Q: A tryptophan near the end of the chain marks the site of interest on the target, a BppU N-terminal domain-containing protein from the Patescibacteria group. The sequence may cover just one domain.

Target: MSDIRVFKERANILDIDMGIDVSADTITSQIRSKPDVSGALIATWVVTKPNGGSDGLIRLTISAAVASNIEATGGYMDVKRVSAGEPYPGWDRPLEVEIIGVVTE

Starting binder, a minibinder of 67 residues: QKLSSRFILSRFKLKDDSRELLVIIELDDPDGTTSRIHIFNASRPDESEEEMKKRFERFLKYIEENQ

Structure prediction before any mutation:
Amino acid sequence: MSDIRVFKERANILDIDMGIDVSADTITSQIRSKPDVSGALIATWVVTKPNGGSDGLIRLTISAAVASNIEATGGYMDVKRVSAGEPYPGWDRPLEVEIIGVVTE
Amino acid sequence: QKLSSRFILSRFKLKDDSRELLVIIELDDPDGTTSRIHIFNASRPDESEEEMKKRFERFLKYIEENQ
């Protein structure tokens, strides 16, 4: 059972409460073919902080245009938090992503 | 528990591992096939259960207001 679903040809939105103040942090997130950096890059989430990050909220998006270029059927993602120059995991293991084809054009 | 009629809870997962409890909430997007997925980390160190419940309530309110 996958943790996260991503739809081809659609806008995808994933909101995360990190549980900590991330206002001073750089947050990045990728989907790869393996649960490590040796996997092929499938997509990069665009990360924003809806309220500036002090409340711990981040928003990850993949636009419909970017999602239209995804050819994989599954992958893995995590969140990388760089705080004061040190990288930390967003949680303690990658999440499994199912990449789902759509029927309506 | 008082989500709008547009919020259809399609999946509710507790991802419990050795150090973190993640709540994964998937809500149907009323205008399309795209799910809106929300992840809440319930395992913040130095947070009491009461503080976590308040943070979770704020998270749910954010979800409701931004749908």
């Amino acid at each position: 059972m996958s943790d996260i679903r991503v739809f081809k040809e659609r806008a995808n939105i994933l909101d995360i409460d990190m549980g900590i103040d991330v206002s001073a942090d750089t947050i990045t997130s990728q989907i790869r073919s393996k649960p490590d950096v040796s996997g092929a890059l499938i997509a990069t989430w665009v990360v924003t902080k809806p309220n500036g990050g002090s409340d711990g909220l981040i928003r990850l998006t993949i636009s419909a245009a970017v999602a239209s270029n995804i050819e994989a059927t599954g992958g893995y993602m995590d969140v990388k938090r760089v705080s004061a120059g040190e990288p930390y995991p967003g949680w303690d293991r990658p999440l499994e992503v199912e990449i789902i084809g759509v029927v309506t054009e | 528990q008082k989500l709008s009629s547009r919020f259809i809870l399609s999946r509710f997962k507790l991802k419990d591992d050795s150090r973190e409890l993640l709540v994964i909430i998937e809500l149907d997007d009323p205008d399309g096939t795209t799910s809106r997925i929300h992840i809440f980390n319930a395992s913040r160190p130095d947070e009491s259960e009461e503080e976590m419940k308040k943070r979770f309530e704020r998270f749910l309110k954010y979800i409701e207001e931004n749908q």

What kind of evidence do we have?

A: All structures and outcomes are computed rather than measured, and each change in binding reflects how a structure prediction model rates that mutant's interface. Every mutant is compared with the parent sequence, the best binder up to that point.

Q: What does K13→V do in the binder's first strand?

A: The starting binder has no reliable placement on the target, so K13 has no known partner. The predicted effect is neutral. Trading a long, charged side chain for a short, branched one leaves the placement uncertain, and K13 stays.

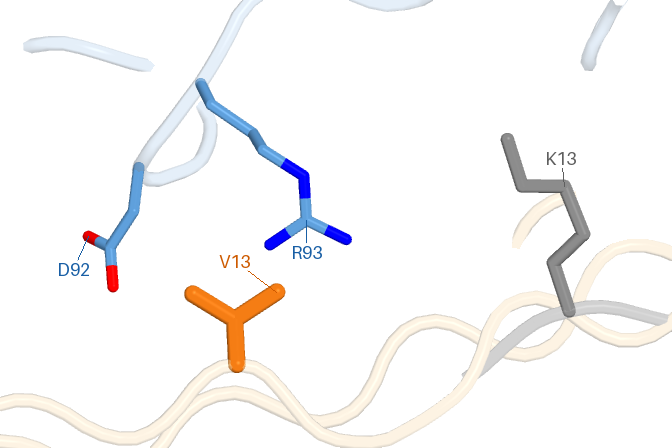
K13→V near target D92 and R93, with the old binder laid onto the new pose, the old side chain gray, the new one orange and target residues blue. Throughout, dashed lines are the polar contacts of just the one model drawn; the text follows the consensus of the predictions, so the two can differ.

Q: And R55→Q, in the second helix?

A: No contacts can be assigned to R55 in this parent. The modelled interaction gets weaker, and the mutant is also unplaced. Glutamine can still hydrogen bond but has no charge, so the charge may matter.

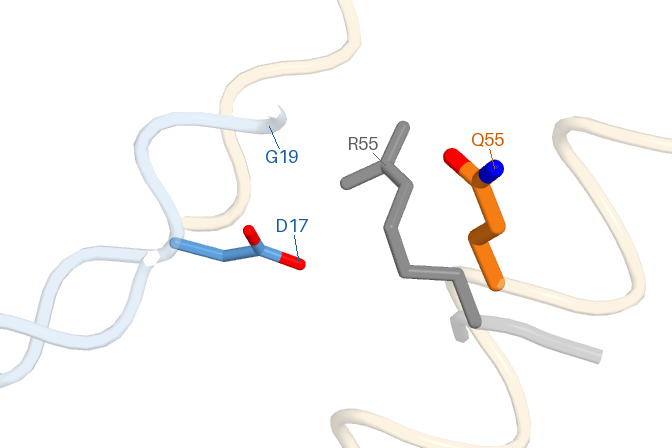
R55→Q with target D17 and G19.

Q: What about F40→Y, in the third strand?

A: What F40 touches is unknown, and the predicted effect is negative. Only a hydroxyl is added, but without a trustworthy pose its cost cannot be explained.

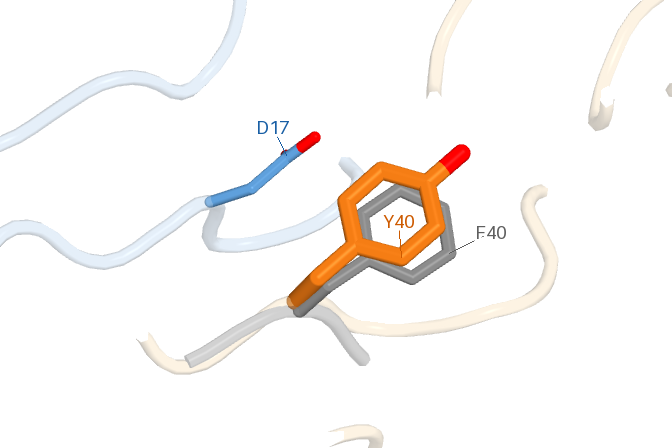
F40→Y with target D17.

Q: How does R55→W fare?

A: Starting from the same unplaced arginine, the modelled interaction weakens. No dependable pose emerges, and aromatic bulk seems no better a replacement for the charge than an amide.

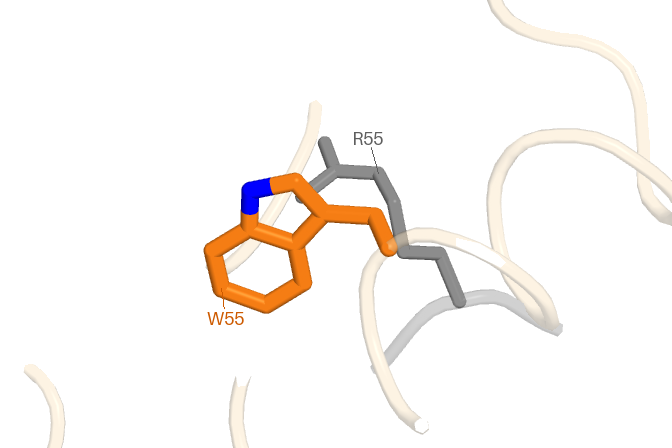
R55→W, with the old binder laid onto the new pose and no target residue close enough to draw.

Q: What happens with E26→M, in the second strand?

A: E26 has no established partner in this parent. Swapping its acid for a flexible hydrophobic chain leaves the modelled interaction about the same and the pose unresolved. The parent is kept.

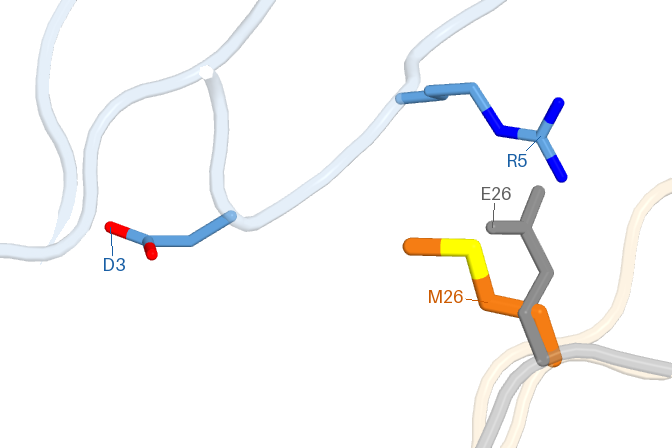
E26→M with target D3 and R5.

Q: And I24→E, on the same strand?

A: The contacts of I24 are likewise unknown. Here the predicted effect is negative, again with no clear pose. Glutamate suits strands less well than isoleucine and may disturb hydrophobic packing, though that is an inference from general chemistry.

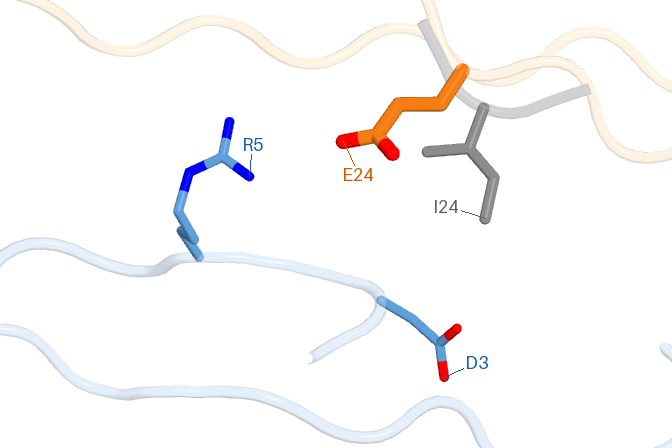
I24→E with target D3 and R5.

Q: What does R55→F give?

A: The parent still offers no contacts for R55. A weaker modelled interaction follows, and the placement stays uncertain. Glutamine, tryptophan and phenylalanine all lack a positive charge, which is a plausible common cause.

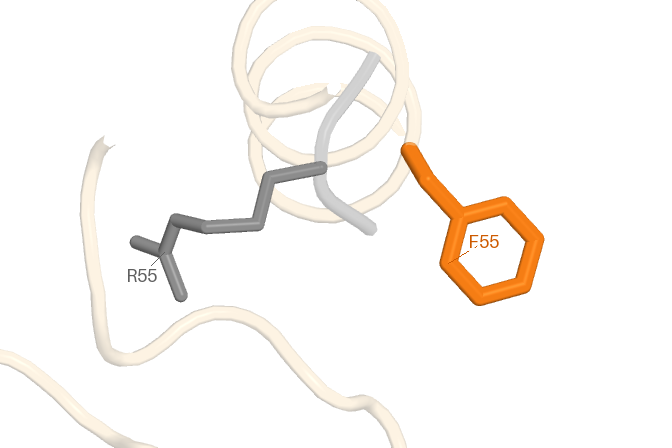
R55→F, with the old binder laid onto the new pose and no target residue close enough to draw.

Q: What about reversing a charge with E26→R?

A: With E26 still unplaced, the predicted effect is negligible. The mutant has no settled pose either, so this says little about which charge a docked binder would need. E26 stays.

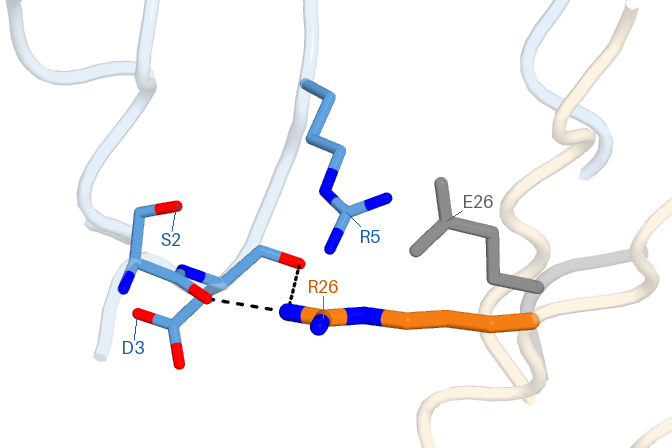
E26→R with target S2, D3 and R5.

Q: And R44→Q, in the loop after the third strand?

A: R44 has no identifiable partner, and the modelled interaction hardly changes. The position of the binder remains unclear, and the substitution is not kept.

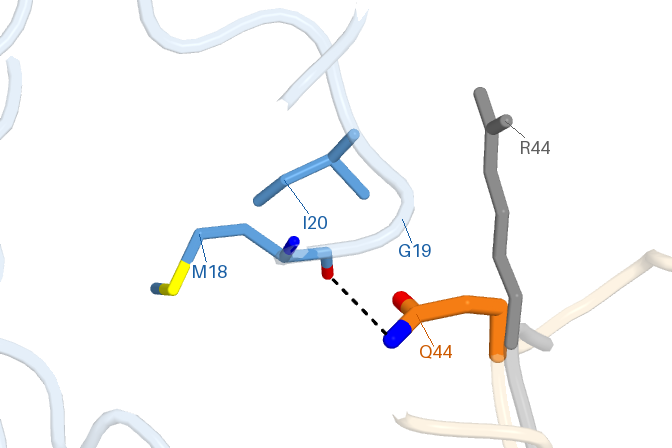
R44→Q with target M18, G19 and I20.

Q: How does N66→E do, at the end of the second helix?

A: Nothing reliable is known about the contacts of N66. The predicted effect is neutral, and the added acid does not settle the pose. The parent is still the starting sequence.

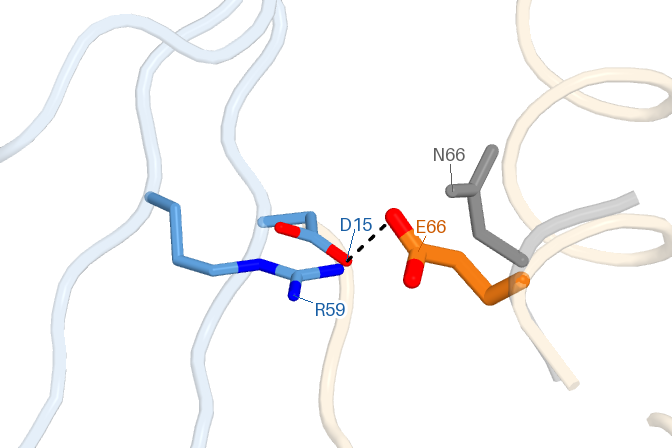
N66→E with target D15 and R59.

Q: What about K54→E, in that same helix?

A: K54 has no assignable contacts either. The modelled interaction gets stronger, and this mutant becomes the parent sequence. The binder now has a pose that can be read, yet E54 makes no consistent contact with the target. The contacts therefore do not explain the gain, which may come indirectly through the binder's own helix or charge distribution.

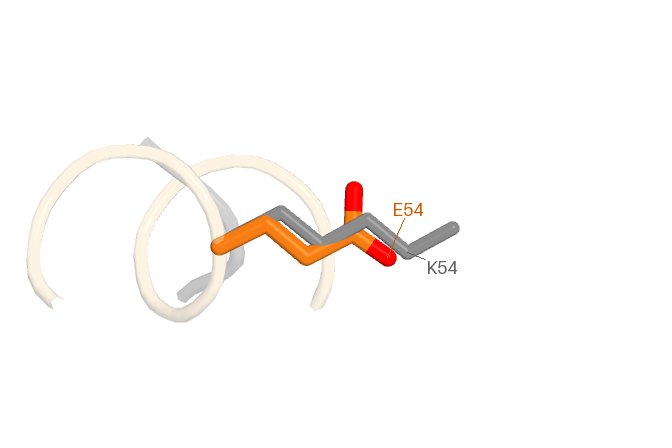
K54→E, with no target residue close enough to draw.

Q: What does E26→S do on this parent?

A: Binder E26 now forms a salt bridge with target R5. The predicted effect is negative, and the pose becomes unreliable again. Serine is short and uncharged, so it cannot replace that bridge. Methionine and arginine may have made little difference because their parent had no settled interface to lose.

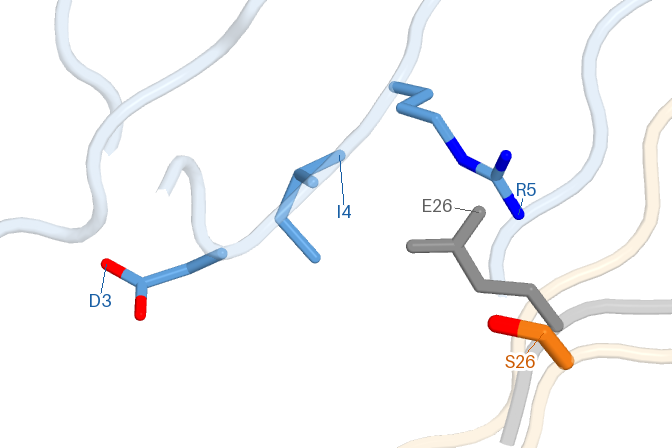
E26→S with target D3, I4 and R5.

Q: And T34→I, in the third strand?

A: Binder T34 rests against target A11 and I13. With isoleucine the modelled interaction gets weaker, and the binder loses its defined placement. Although those neighbours are hydrophobic, the extra bulk or the missing hydroxyl may unsettle this end of the strand.

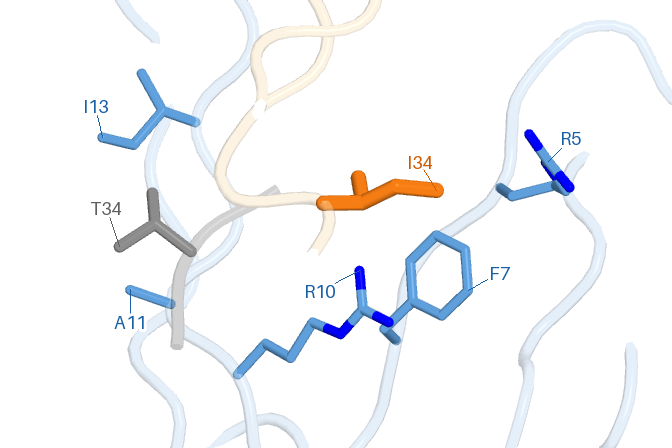
T34→I, with the mutant laid onto the earlier design's pose, and target R5, F7, R10, A11 and I13.

Q: What happens with R44→H?

A: Binder R44 lies against target G19 and hydrogen bonds to its backbone. The predicted effect is negative, and no dependable pose remains. Histidine is shorter and may not reach as far. Glutamine was tolerated here, but in a parent that was not yet docked.

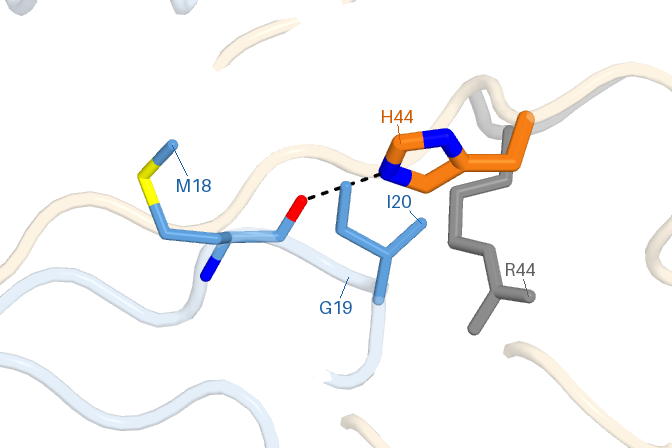
R44→H with target M18, G19 and I20.

Q: How about S10→Q, in the first strand?

A: Binder S10 only grazes target R5. The modelled interaction is essentially unchanged. Q10 makes equally little contact, and a new salt bridge elsewhere, from binder R19 to target D92, brings no clear benefit. S10 stays.

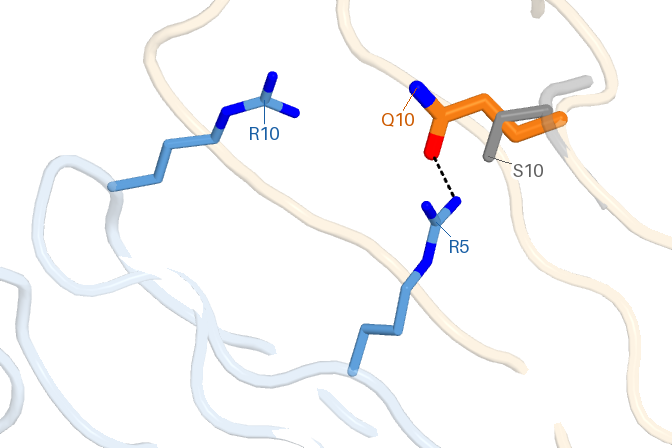
S10→Q with target R5 and R10.

Q: What does S35→N do, in the third strand?

A: Binder S35 sits against target F7, and its backbone hydrogen bonds to the backbones of target A11 and I13. The modelled interaction gets much stronger, making this the new parent sequence.

N35 keeps those contacts, packs against target N12, and adds hydrogen bonds to N12 and to the backbone of target R5. Binder D29 also gains a salt bridge with target R10. Asparagine reaches further than serine and can both donate and accept hydrogen bonds, so it probably ties two target strands to the binder at once.

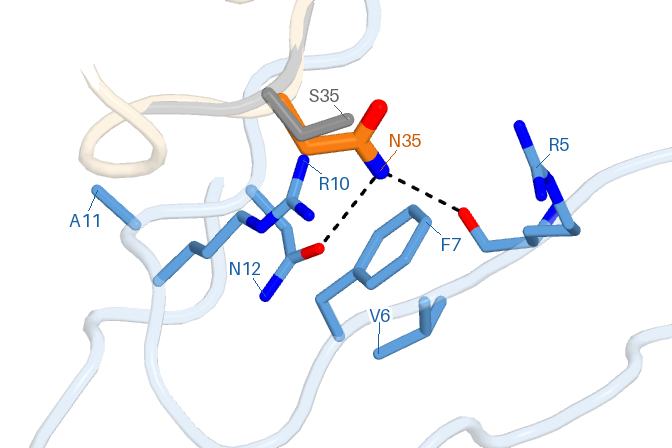
S35→N with target R5, V6, F7, R10, A11 and N12.

Q: And T34→V, next door?

A: In this parent, binder T34 touches target I13. The predicted effect is negative. V34 still meets I13, but the bridge from binder D29 to target R10 disappears. Valine is close to threonine in size, so the missing hydroxyl, more than bulk, is the likely fault it shares with isoleucine. T34 stays.

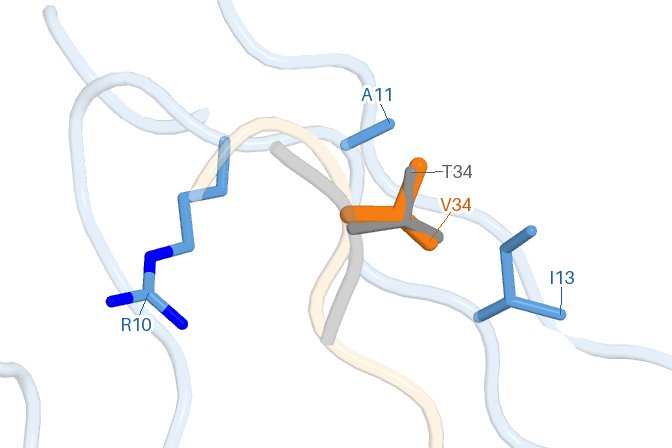
T34→V with target R10, A11 and I13.

Q: What about H38→F, further along the strand?

A: Binder H38 lies against target D15. The modelled interaction strengthens, and the substitution joins the parent sequence.

F38 touches the same D15, and the contact changes are elsewhere. Binder K13 gains a hydrogen bond to the backbone of target S2, binder D17 a salt bridge with target R93, and binder F59 a contact with target L57. Binder R44 loses its hydrogen bond to target G19, so that bond appears dispensable. Phenylalanine has no special attraction to aspartate, but it suits strands and may help the whole binder seat better.

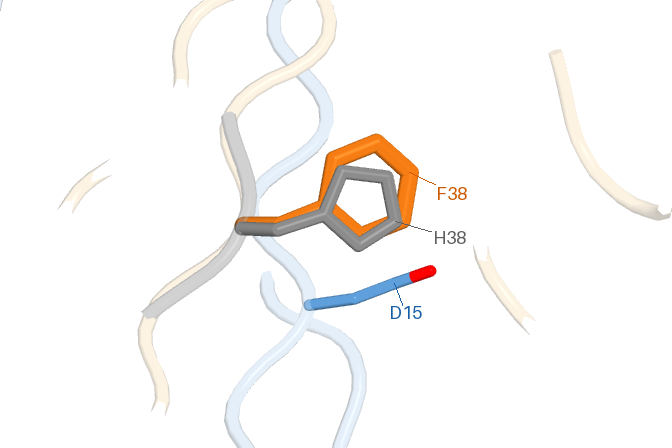
H38→F with target D15.

Q: How does T33→Y fare, in the loop before that strand?

A: Binder T33 makes a backbone hydrogen bond with the backbone of target A11. A weaker modelled interaction results. Y33 retains that bond, but binder D29 loses its bridge to target R10, as it does with V34. The large ring may shift the loop that carries D29, and the substitution is dropped.

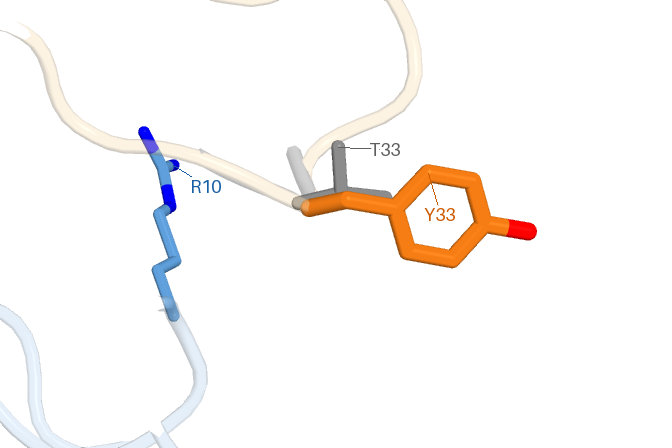
T33→Y with target R10.

Q: Which design is best overall?

A: It is the one carrying K54→E, S35→N and H38→F. Its modelled interaction is much stronger than that of the starting binder, and its interface is predicted with confidence.

Final binder: QKLSSRFILSRFKLKDDSRELLVIIELDDPDGTTNRIFIFNASRPDESEEEMKERFERFLKYIEENQ

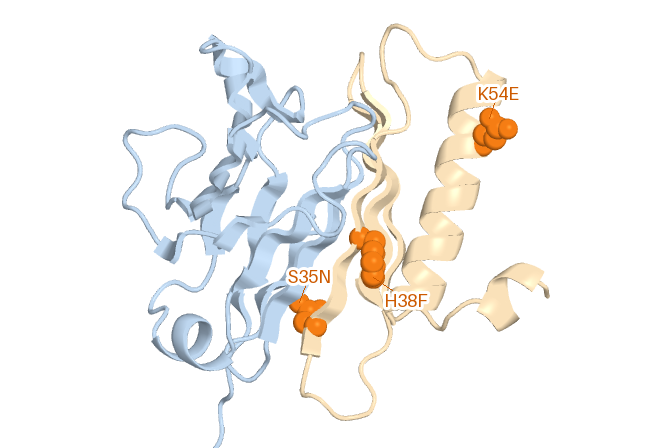
The whole final complex, with the target pale blue, the binder pale orange and the side chains that differ from the start as orange spheres.

Q: What does this target want from a binder?

A: The predictions favor a strand that pairs with the target's own. Binder T33, N35, I37 and I39 make backbone hydrogen bonds along target A11, I13, D15 and D17. Position 35 does best with an amide that reaches target N12 and the backbone of target R5, and position 38 prefers phenylalanine to histidine. Hydrophobic side chains fill in around the pairing: binder I37 meets target I4 and L14, binder I39 meets target L14 and I16, binder L22 meets target W91, and binder F59 meets target L57. Binder Y62 adds hydrogen bonds to target D15 and R59. These last five binder positions are untested by substitution.

Around that core, the predictions favor matched charges. Binder E26 and D29 pair with target R5 and R10, binder K13 and K15 with target D3, binder D17 with target R93, and binder R55 with target D17. That last bridge may explain why every uncharged replacement for R55 fares worse, although those mutants have no reliable pose. Glutamate is preferred to lysine at binder position 54, for reasons the contacts do not reveal.

The predictions argue against a bulky ring at binder position 33, losing the hydroxyl at 34, and removing the charge at 55 or, once the binder is docked, at 26. They also disfavor glutamate at 24, tyrosine at 40 and histidine at 44.